# Nanobody mutations against an AlpA family transcriptional regulator

The target is an AlpA family transcriptional regulator.

Target sequence: MPNSSQDGDTLINKQTVSFKVGFGKTKLAEMVKNNQFPQPIRFSQNCIRWRLSEVNQWIEEQAATRNIQGGNE

Starting nanobody, numbered sequentially along the chain: QVQLQESGGGLVQAGGSLRLSCAASGNDSSPSAMGWYRQAPGKERELVASIFWNGVTKYADSVKGRFTISRDNAKNTVYLQMNSLKPEDTAVYYCAALYGYVPPSRFDKEESYDYWGQGTQVTVSS

Co-folded model of the target and the binder:
């Protein structure tokens, strides 16, 4: 069954990812290719999905870098 | 197959400068991070500097203020400008590239890097 888990993770399609991150599908594909975005799960050539949790985590990670300076790490 | 070509090493007097370059080739994608590590005889390899695709950098404390890492994304090339060199900077310097997704908090971790150059010797004399 394609139903999501009751414990809060969902597979979302490219259109939904595009909307959530604010990038067009072409830019999104470029970022995936260049290791700048989580890789999708490929069910077929025309059926790719992302875990919602990974997309949300990516958004948080990018927000956290807006004030990062090279530092003690 | 990804190949990393380092250049710019050599012998220099203390207080001098060198600029290292490393070009990545052999993959249509761009690495998410590139960096420089170094290993002196009898010591473990250590981070010198690394740079993420979005421009965030990290430096070892021992080189902060003296070394600058930069990146030309169009050429998949990373540079290390080394100023005010000291004899303790003597080491083999290795270029490394990461062809995978990692969060910004982990691109300085040596175990994340997939590809390594053969190394270039930097020798700083007094």
């Amino acid at each position: 069954m394609p139903n999501s888990s009751q414990d809060g993770d969902t597979l979302i399609n490219k259109q939904t990812v595009s909307f959530k991150v604010g990038f067009g599908k072409t830019k999104l594909a470029e970022m995936v290719k260049n290791n700048q975005f989580p890789q999708p799960i490929r069910f077929s050539q025309n059926c790719i999905r992302w875990r919602l949790s990974e997309v949300n985590q990516w958004i948080e990670e990018q927000a956290a870098t807006r004030n990062i300076q090279g530092g003690n790490e | 197959q990804v190949q990393l070509q380092e250049s710019g090493g050599g012998l220099v007097q203390a207080g001098g400068s060198l600029r290292l370059s490393c070009a990545a080739s052999g993959n249509d994608s761009s690495p998410s991070a590139m960096g420089w590590y170094r290993q002196a005889p009898g010591k473990e390899r250590e981070l010198v500097a690394s740079i993420f695709w979005n421009g965030v950098t990290k430096y070892a404390d021992s080189v902060k203020g003296r070394f600058t890492i930069s990146r030309d994304n169009a050429k998949n090339t990373v540079y290390l400008q080394m100023n005010s060199l000291k004899p303790e900077d003597t080491a083999v310097y290795y270029c490394a590239a990461l062809y995978g997704y990692v969060p910004p908090s982990r691109f300085d971790k040596e175990e994340s890097y997939d590809y390594w150059g053969q190394g270039t010797q930097v020798t700083v004399s007094s």

All structures and outcomes here are computed, not measured, with each mutation's effect inferred from how a structure prediction model rates the interface.

## Trial 1: S30A and Y101W

What happens with alanine in CDR1 and tryptophan in CDR3? The nanobody's S30 packs against target N34 and makes backbone hydrogen bonds to N34 and N35. Its Y101 lies against target Q36, F37, P38 and W58 and hydrogen bonds to E61.

The pair is predicted to be harmful, so the starting design remains the template, the best design so far. The model cannot place the variant reliably. Tryptophan may be too bulky, but either mutation could be responsible.

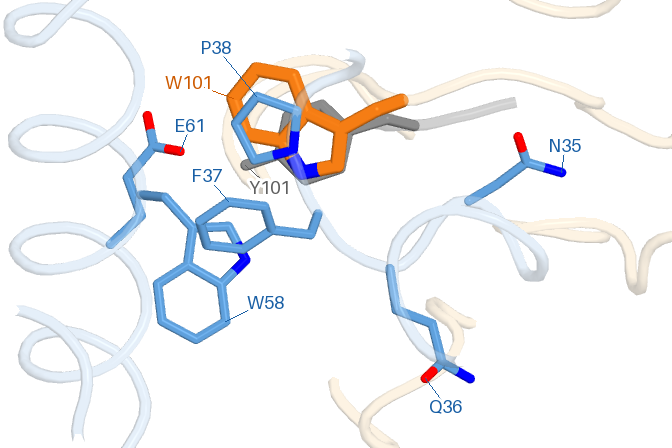
Y101W beside target N35 to P38, W58 and E61, with the old side chain in gray, the new one in orange and target residues in blue. Only one of the repeated predictions is pictured each time, with dashes for its possible hydrogen bonds; some don't hold up in repeat predictions, and the text doesn't count them.

## Trial 2: Y99N and P103D

Can two CDR3 rings give way to small polar side chains? Y99 only grazes target N35, and P103 only grazes target E61.

This variant comes out behind in the prediction, with no dependable binding mode. Aspartate might repel E61, or losing either ring might unsettle the loop.

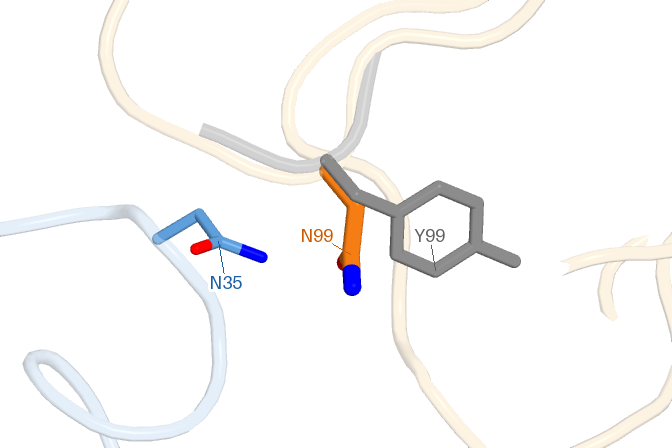
Y99N near target N35, with the variant laid onto the earlier design's pose.

## Trial 3: Y99T

What does threonine alone do at position 99? The tyrosine it replaces has just that faint contact with target N35.

Y99T is predicted to be harmful, and the complex becomes uncertain. So slight a contact does not explain the loss, and the tyrosine may instead support the shape of CDR3.

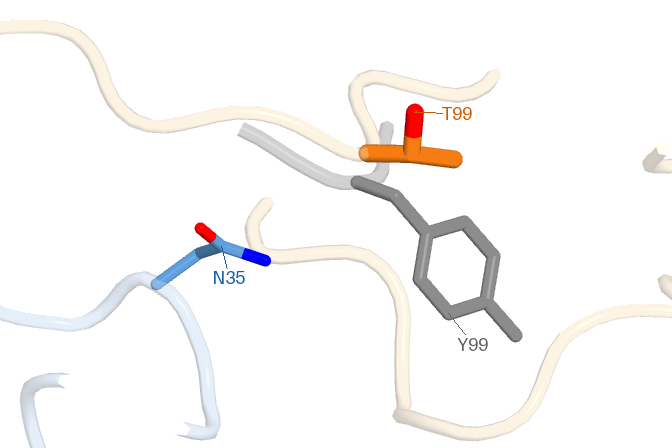
Y99T near target N35.

## Trial 4: G100R

How does a long, charged side chain fare in place of glycine? G100, in CDR3, only brushes target N35.

G100R comes out ahead in the prediction and becomes the template. The arginine itself still hardly reaches N35, but the nanobody shifts on the target. Y101 gains packing against N35 and a hydrogen bond to Q62 while losing P38. The benefit is probably indirect, perhaps because replacing flexible glycine changes how the loop presents Y101.

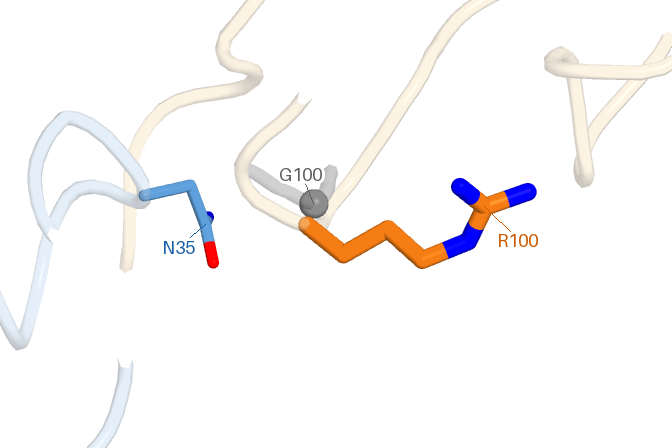
G100R near target N35.

## Trial 5: S29N and Y99T

What if threonine at 99 is paired with asparagine in CDR1? S29 rests against K33 in a target helix, while Y99 skims N35.

The prediction puts the pair behind the template. N29 keeps the packing and adds a hydrogen bond to the K33 backbone, and T99 still skims N35. Since Y99T was unfavorable alone, it may account for the loss. An added hydrogen bond does not guarantee a better design.

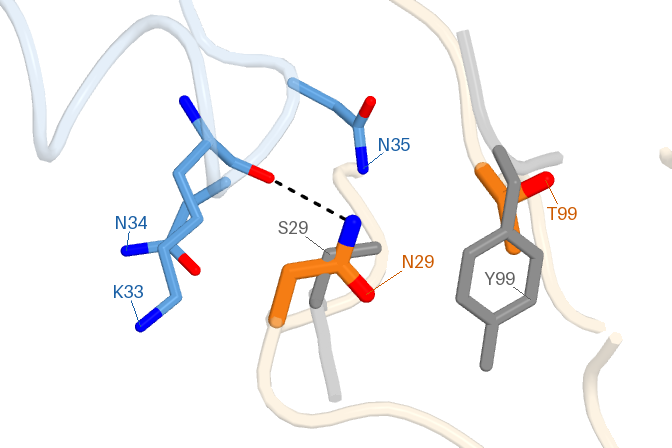
S29N and Y99T with target K33, N34 and N35.

## Trial 6: W53Y and Y99S

Can two aromatic positions take smaller side chains? W53, in CDR2, packs against Q36 in a target loop, and Y99 lies at the fringe of N35.

Together these mutations are predicted to be very harmful, leaving no trustworthy pose. Tyrosine may cover the target less well than tryptophan, but the loss of Y99 prevents a separate verdict on W53Y.

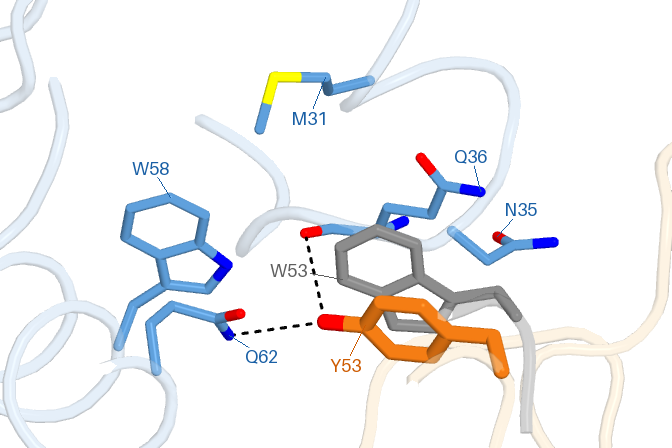
W53Y with target M31, N35, Q36, W58 and Q62.

## Trial 7: Y99K

Does position 99 suit a long, positive side chain? The template's tyrosine makes minimal contact with target N35.

Y99K comes out behind in the prediction. Lysine keeps the same marginal contact, so the contacts offer no explanation. Length apparently cannot substitute for the ring.

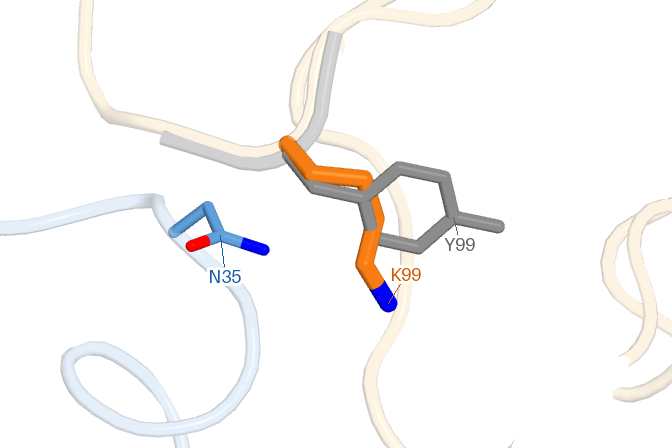
Y99K near target N35.

## Trial 8: S29F and W53F

What does phenylalanine do in both CDR1 and CDR2? S29 sits against target K33, and W53 against target Q36.

The combination is predicted to be harmful, and the model finds no convincing placement. A ring could crowd position 29, or the smaller aromatic at 53 could give up useful surface. This trial cannot tell which.

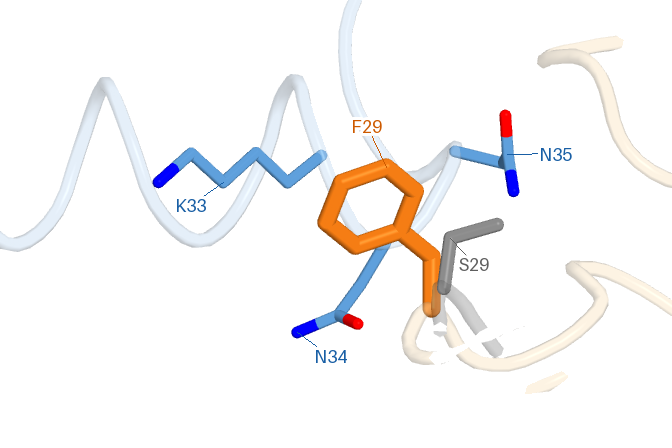
S29F with target K33, N34 and N35.

## Trial 9: S30G

What happens when position 30 loses its side chain? S30 packs against target N34, and backbone hydrogen bonds link it to N34 and N35.

S30G is predicted to be harmless but no improvement, so the template keeps serine. Glycine loses the packing and retains the hydrogen bonds, which suggests that the backbone does the important work here.

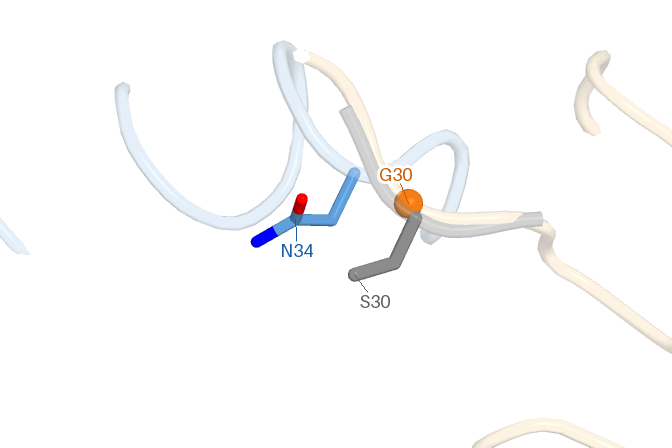
S30G beside target N34.

## Trial 10: S29D and S30H

How do aspartate and histidine fare in place of the CDR1 serines? S29 touches target K33, and S30 is hydrogen bonded through the backbone to N34 and N35.

This variant falls far behind in the prediction and has no reliable pose. Aspartate might be expected to pair with K33, but any such benefit goes unseen. One or both larger side chains may disturb the close backbone approach.

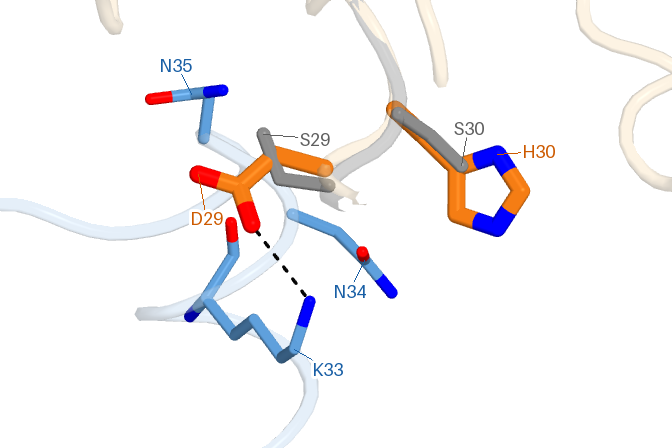
S29D and S30H with target K33, N34 and N35.

## Trial 11: Y99H

Can a different aromatic ring stand in for Y99? The tyrosine has only its glancing contact with target N35.

Histidine is predicted to be harmful, although it brushes N35 too. Aromatic character alone seems insufficient, and tyrosine's larger, less polar ring may support the loop better.

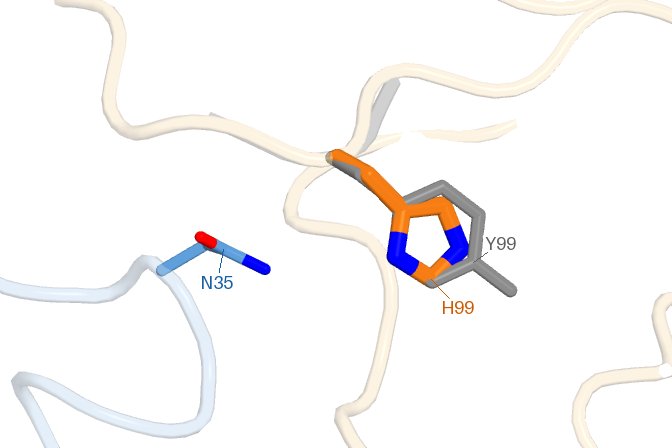
Y99H near target N35.

## Trial 12: Y99D

What does a negative charge do at position 99? Again the mutation replaces a tyrosine that scarcely meets target N35.

Y99D is predicted to be very harmful, and the binding mode is no longer clear. Short, charged aspartate is a poor mimic of tyrosine. With polar, basic and acidic replacements all trailing, a structural role for Y99 is a reasonable inference.

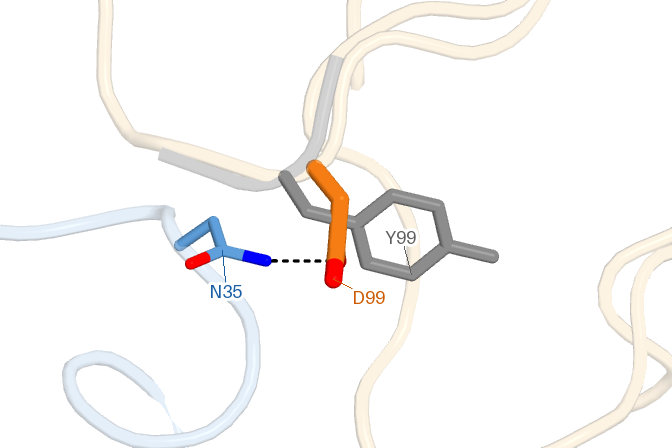
Y99D near target N35.

## Trial 13: Y101F and P104L

What follows from removing a hydroxyl and replacing a proline in CDR3? Y101 packs against target N35, Q36, F37 and W58 and hydrogen bonds to E61 and Q62. P104 rests on E61 and T65, along a target helix.

The pair comes out ahead in the prediction and becomes the template. F101 gives up the hydrogen bonds, keeps the packing and regains P38. L104 loses T65 but packs against E61 and forms a backbone hydrogen bond to it. Elsewhere, W53 gains target Q62, and P103 stops packing against E61.

Phenylalanine plausibly suits the nonpolar surface of F37, P38 and W58, while leucine supplies the backbone NH that proline lacks. Neither mutation is tested alone, so the credit is shared.

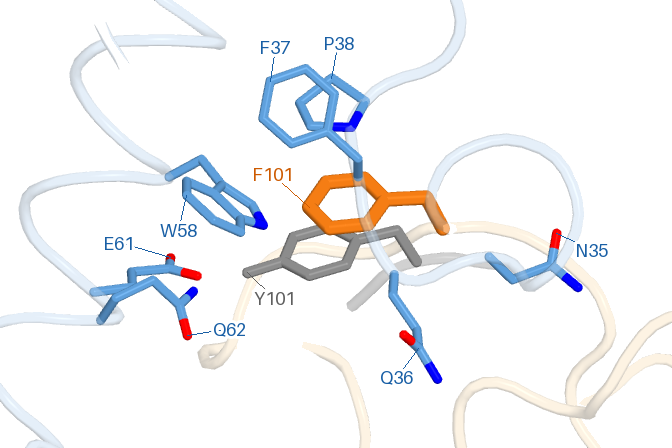
Y101F with target N35 to P38, W58, E61 and Q62.

## Trial 14: F101I

Can a branched hydrophobic side chain do the job of a ring? F101 contacts the target loop from N35 to P38, as well as W58.

F101I lands far behind in the prediction, with no credible pose. Hydrophobicity alone appears inadequate, and a flat ring is probably needed to span the loop and W58.

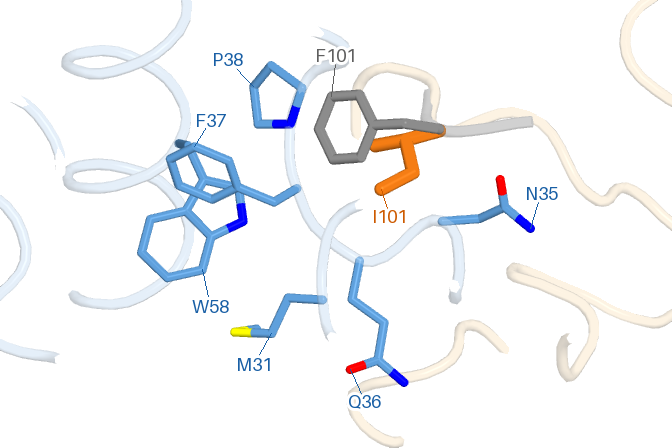
F101I laid onto the earlier design's pose, with target M31, N35 to P38 and W58.

## Trial 15: N54D and R100K

What is the effect of two swaps between similarly shaped residues? N54, in CDR2, hydrogen bonds to target T65, while R100 just reaches target N35.

The pair is predicted to be very harmful, and the nanobody's placement becomes uncertain. Aspartate lacks asparagine's hydrogen bond donor, and lysine may not shape CDR3 as arginine does. Either could explain the result.

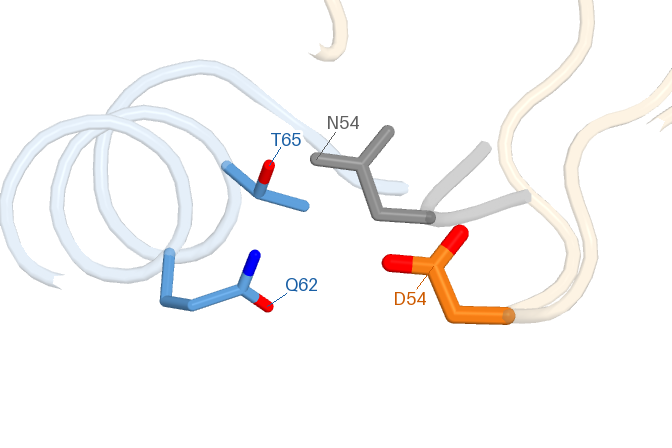
N54D with target Q62 and T65.

## Trial 16: L104I

Does the position of the branch matter at 104? L104 packs against target E61 and makes a backbone hydrogen bond to it.

L104I comes out about level in the prediction, and leucine stays. Isoleucine preserves both interactions, suggesting that a backbone NH and some nonpolar bulk matter more than exact shape.

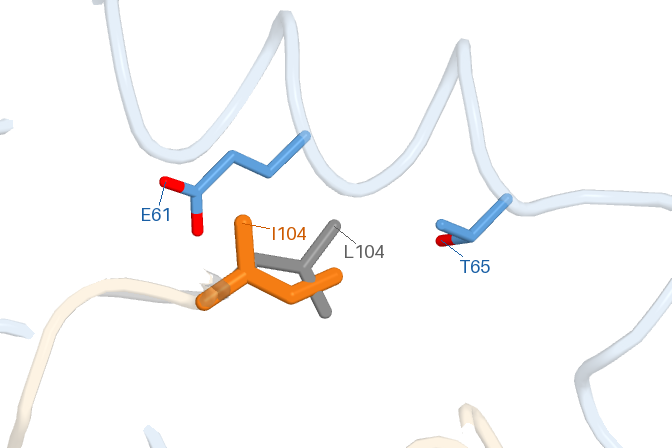
L104I with target E61 and T65.

## Trial 17: P103V

What happens when valine replaces the proline at 103? This CDR3 residue lightly touches Q57 and E61 on the target helix.

P103V is predicted to be helpful and is carried forward. Valine touches the same residues just as lightly, so its contacts do not explain the gain. Removing proline's constraint may let the loop settle better.

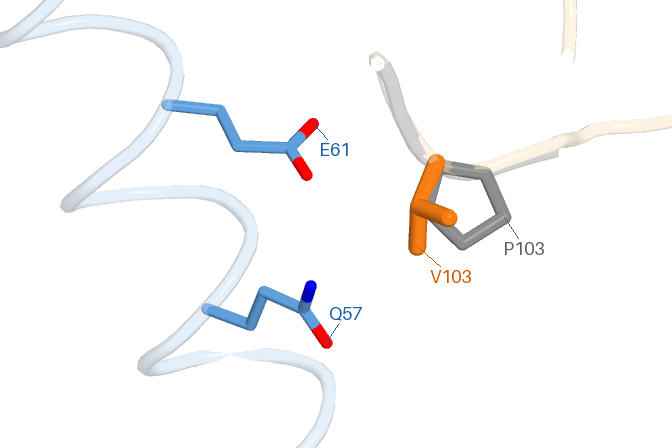
P103V near target Q57 and E61.

## The best design

The best design carries G100R, Y101F, P103V and P104L, all in CDR3. It comes out far ahead of the start in the prediction, although the modelled interface is only moderately confident.

Final nanobody: QVQLQESGGGLVQAGGSLRLSCAASGNDSSPSAMGWYRQAPGKERELVASIFWNGVTKYADSVKGRFTISRDNAKNTVYLQMNSLKPEDTAVYYCAALYRFVVLSRFDKEESYDYWGQGTQVTVSS

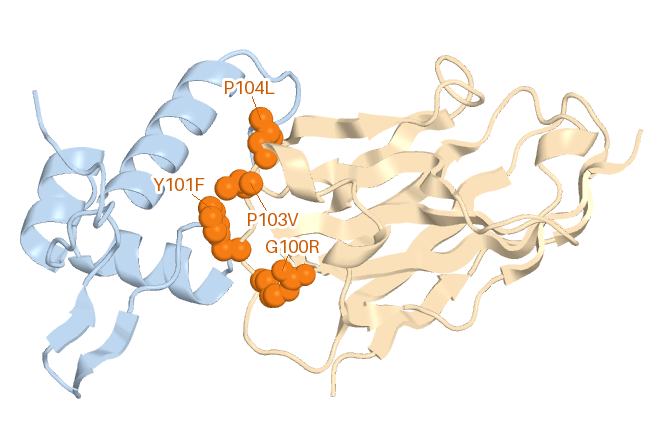
The final complex, with the target in pale blue, the nanobody in pale orange and side chains that differ from the start as orange spheres.

## What this target wants from a binder

The predictions favor an aromatic ring at nanobody position 101, covering the target's N35 to P38 loop and W58. Phenylalanine serves well, whereas isoleucine does not. At 104 they favor leucine or isoleucine, with a backbone hydrogen bond to target E61. Arginine at 100, valine at 103 and tyrosine at 99 are preferred despite little direct contact, possibly because they shape CDR3.

In CDR1, the predictions favor small residues: serine at 29 against target K33, and serine or glycine at 30 for backbone bonding to N34 and N35. S32 also packs against N35 but is untested. In CDR2, the best design keeps W53 against target M31, Q36 and Q62, N54 bonded to T65, and the untested V56 against T65 and I68.

Above all, the predictions discourage replacing Y99 or removing the ring at 101. They also caution against tryptophan at 101, larger residues at 29 and 30, smaller rings at 53, aspartate at 54 or 103 and lysine at 100, though that evidence comes only from paired mutations.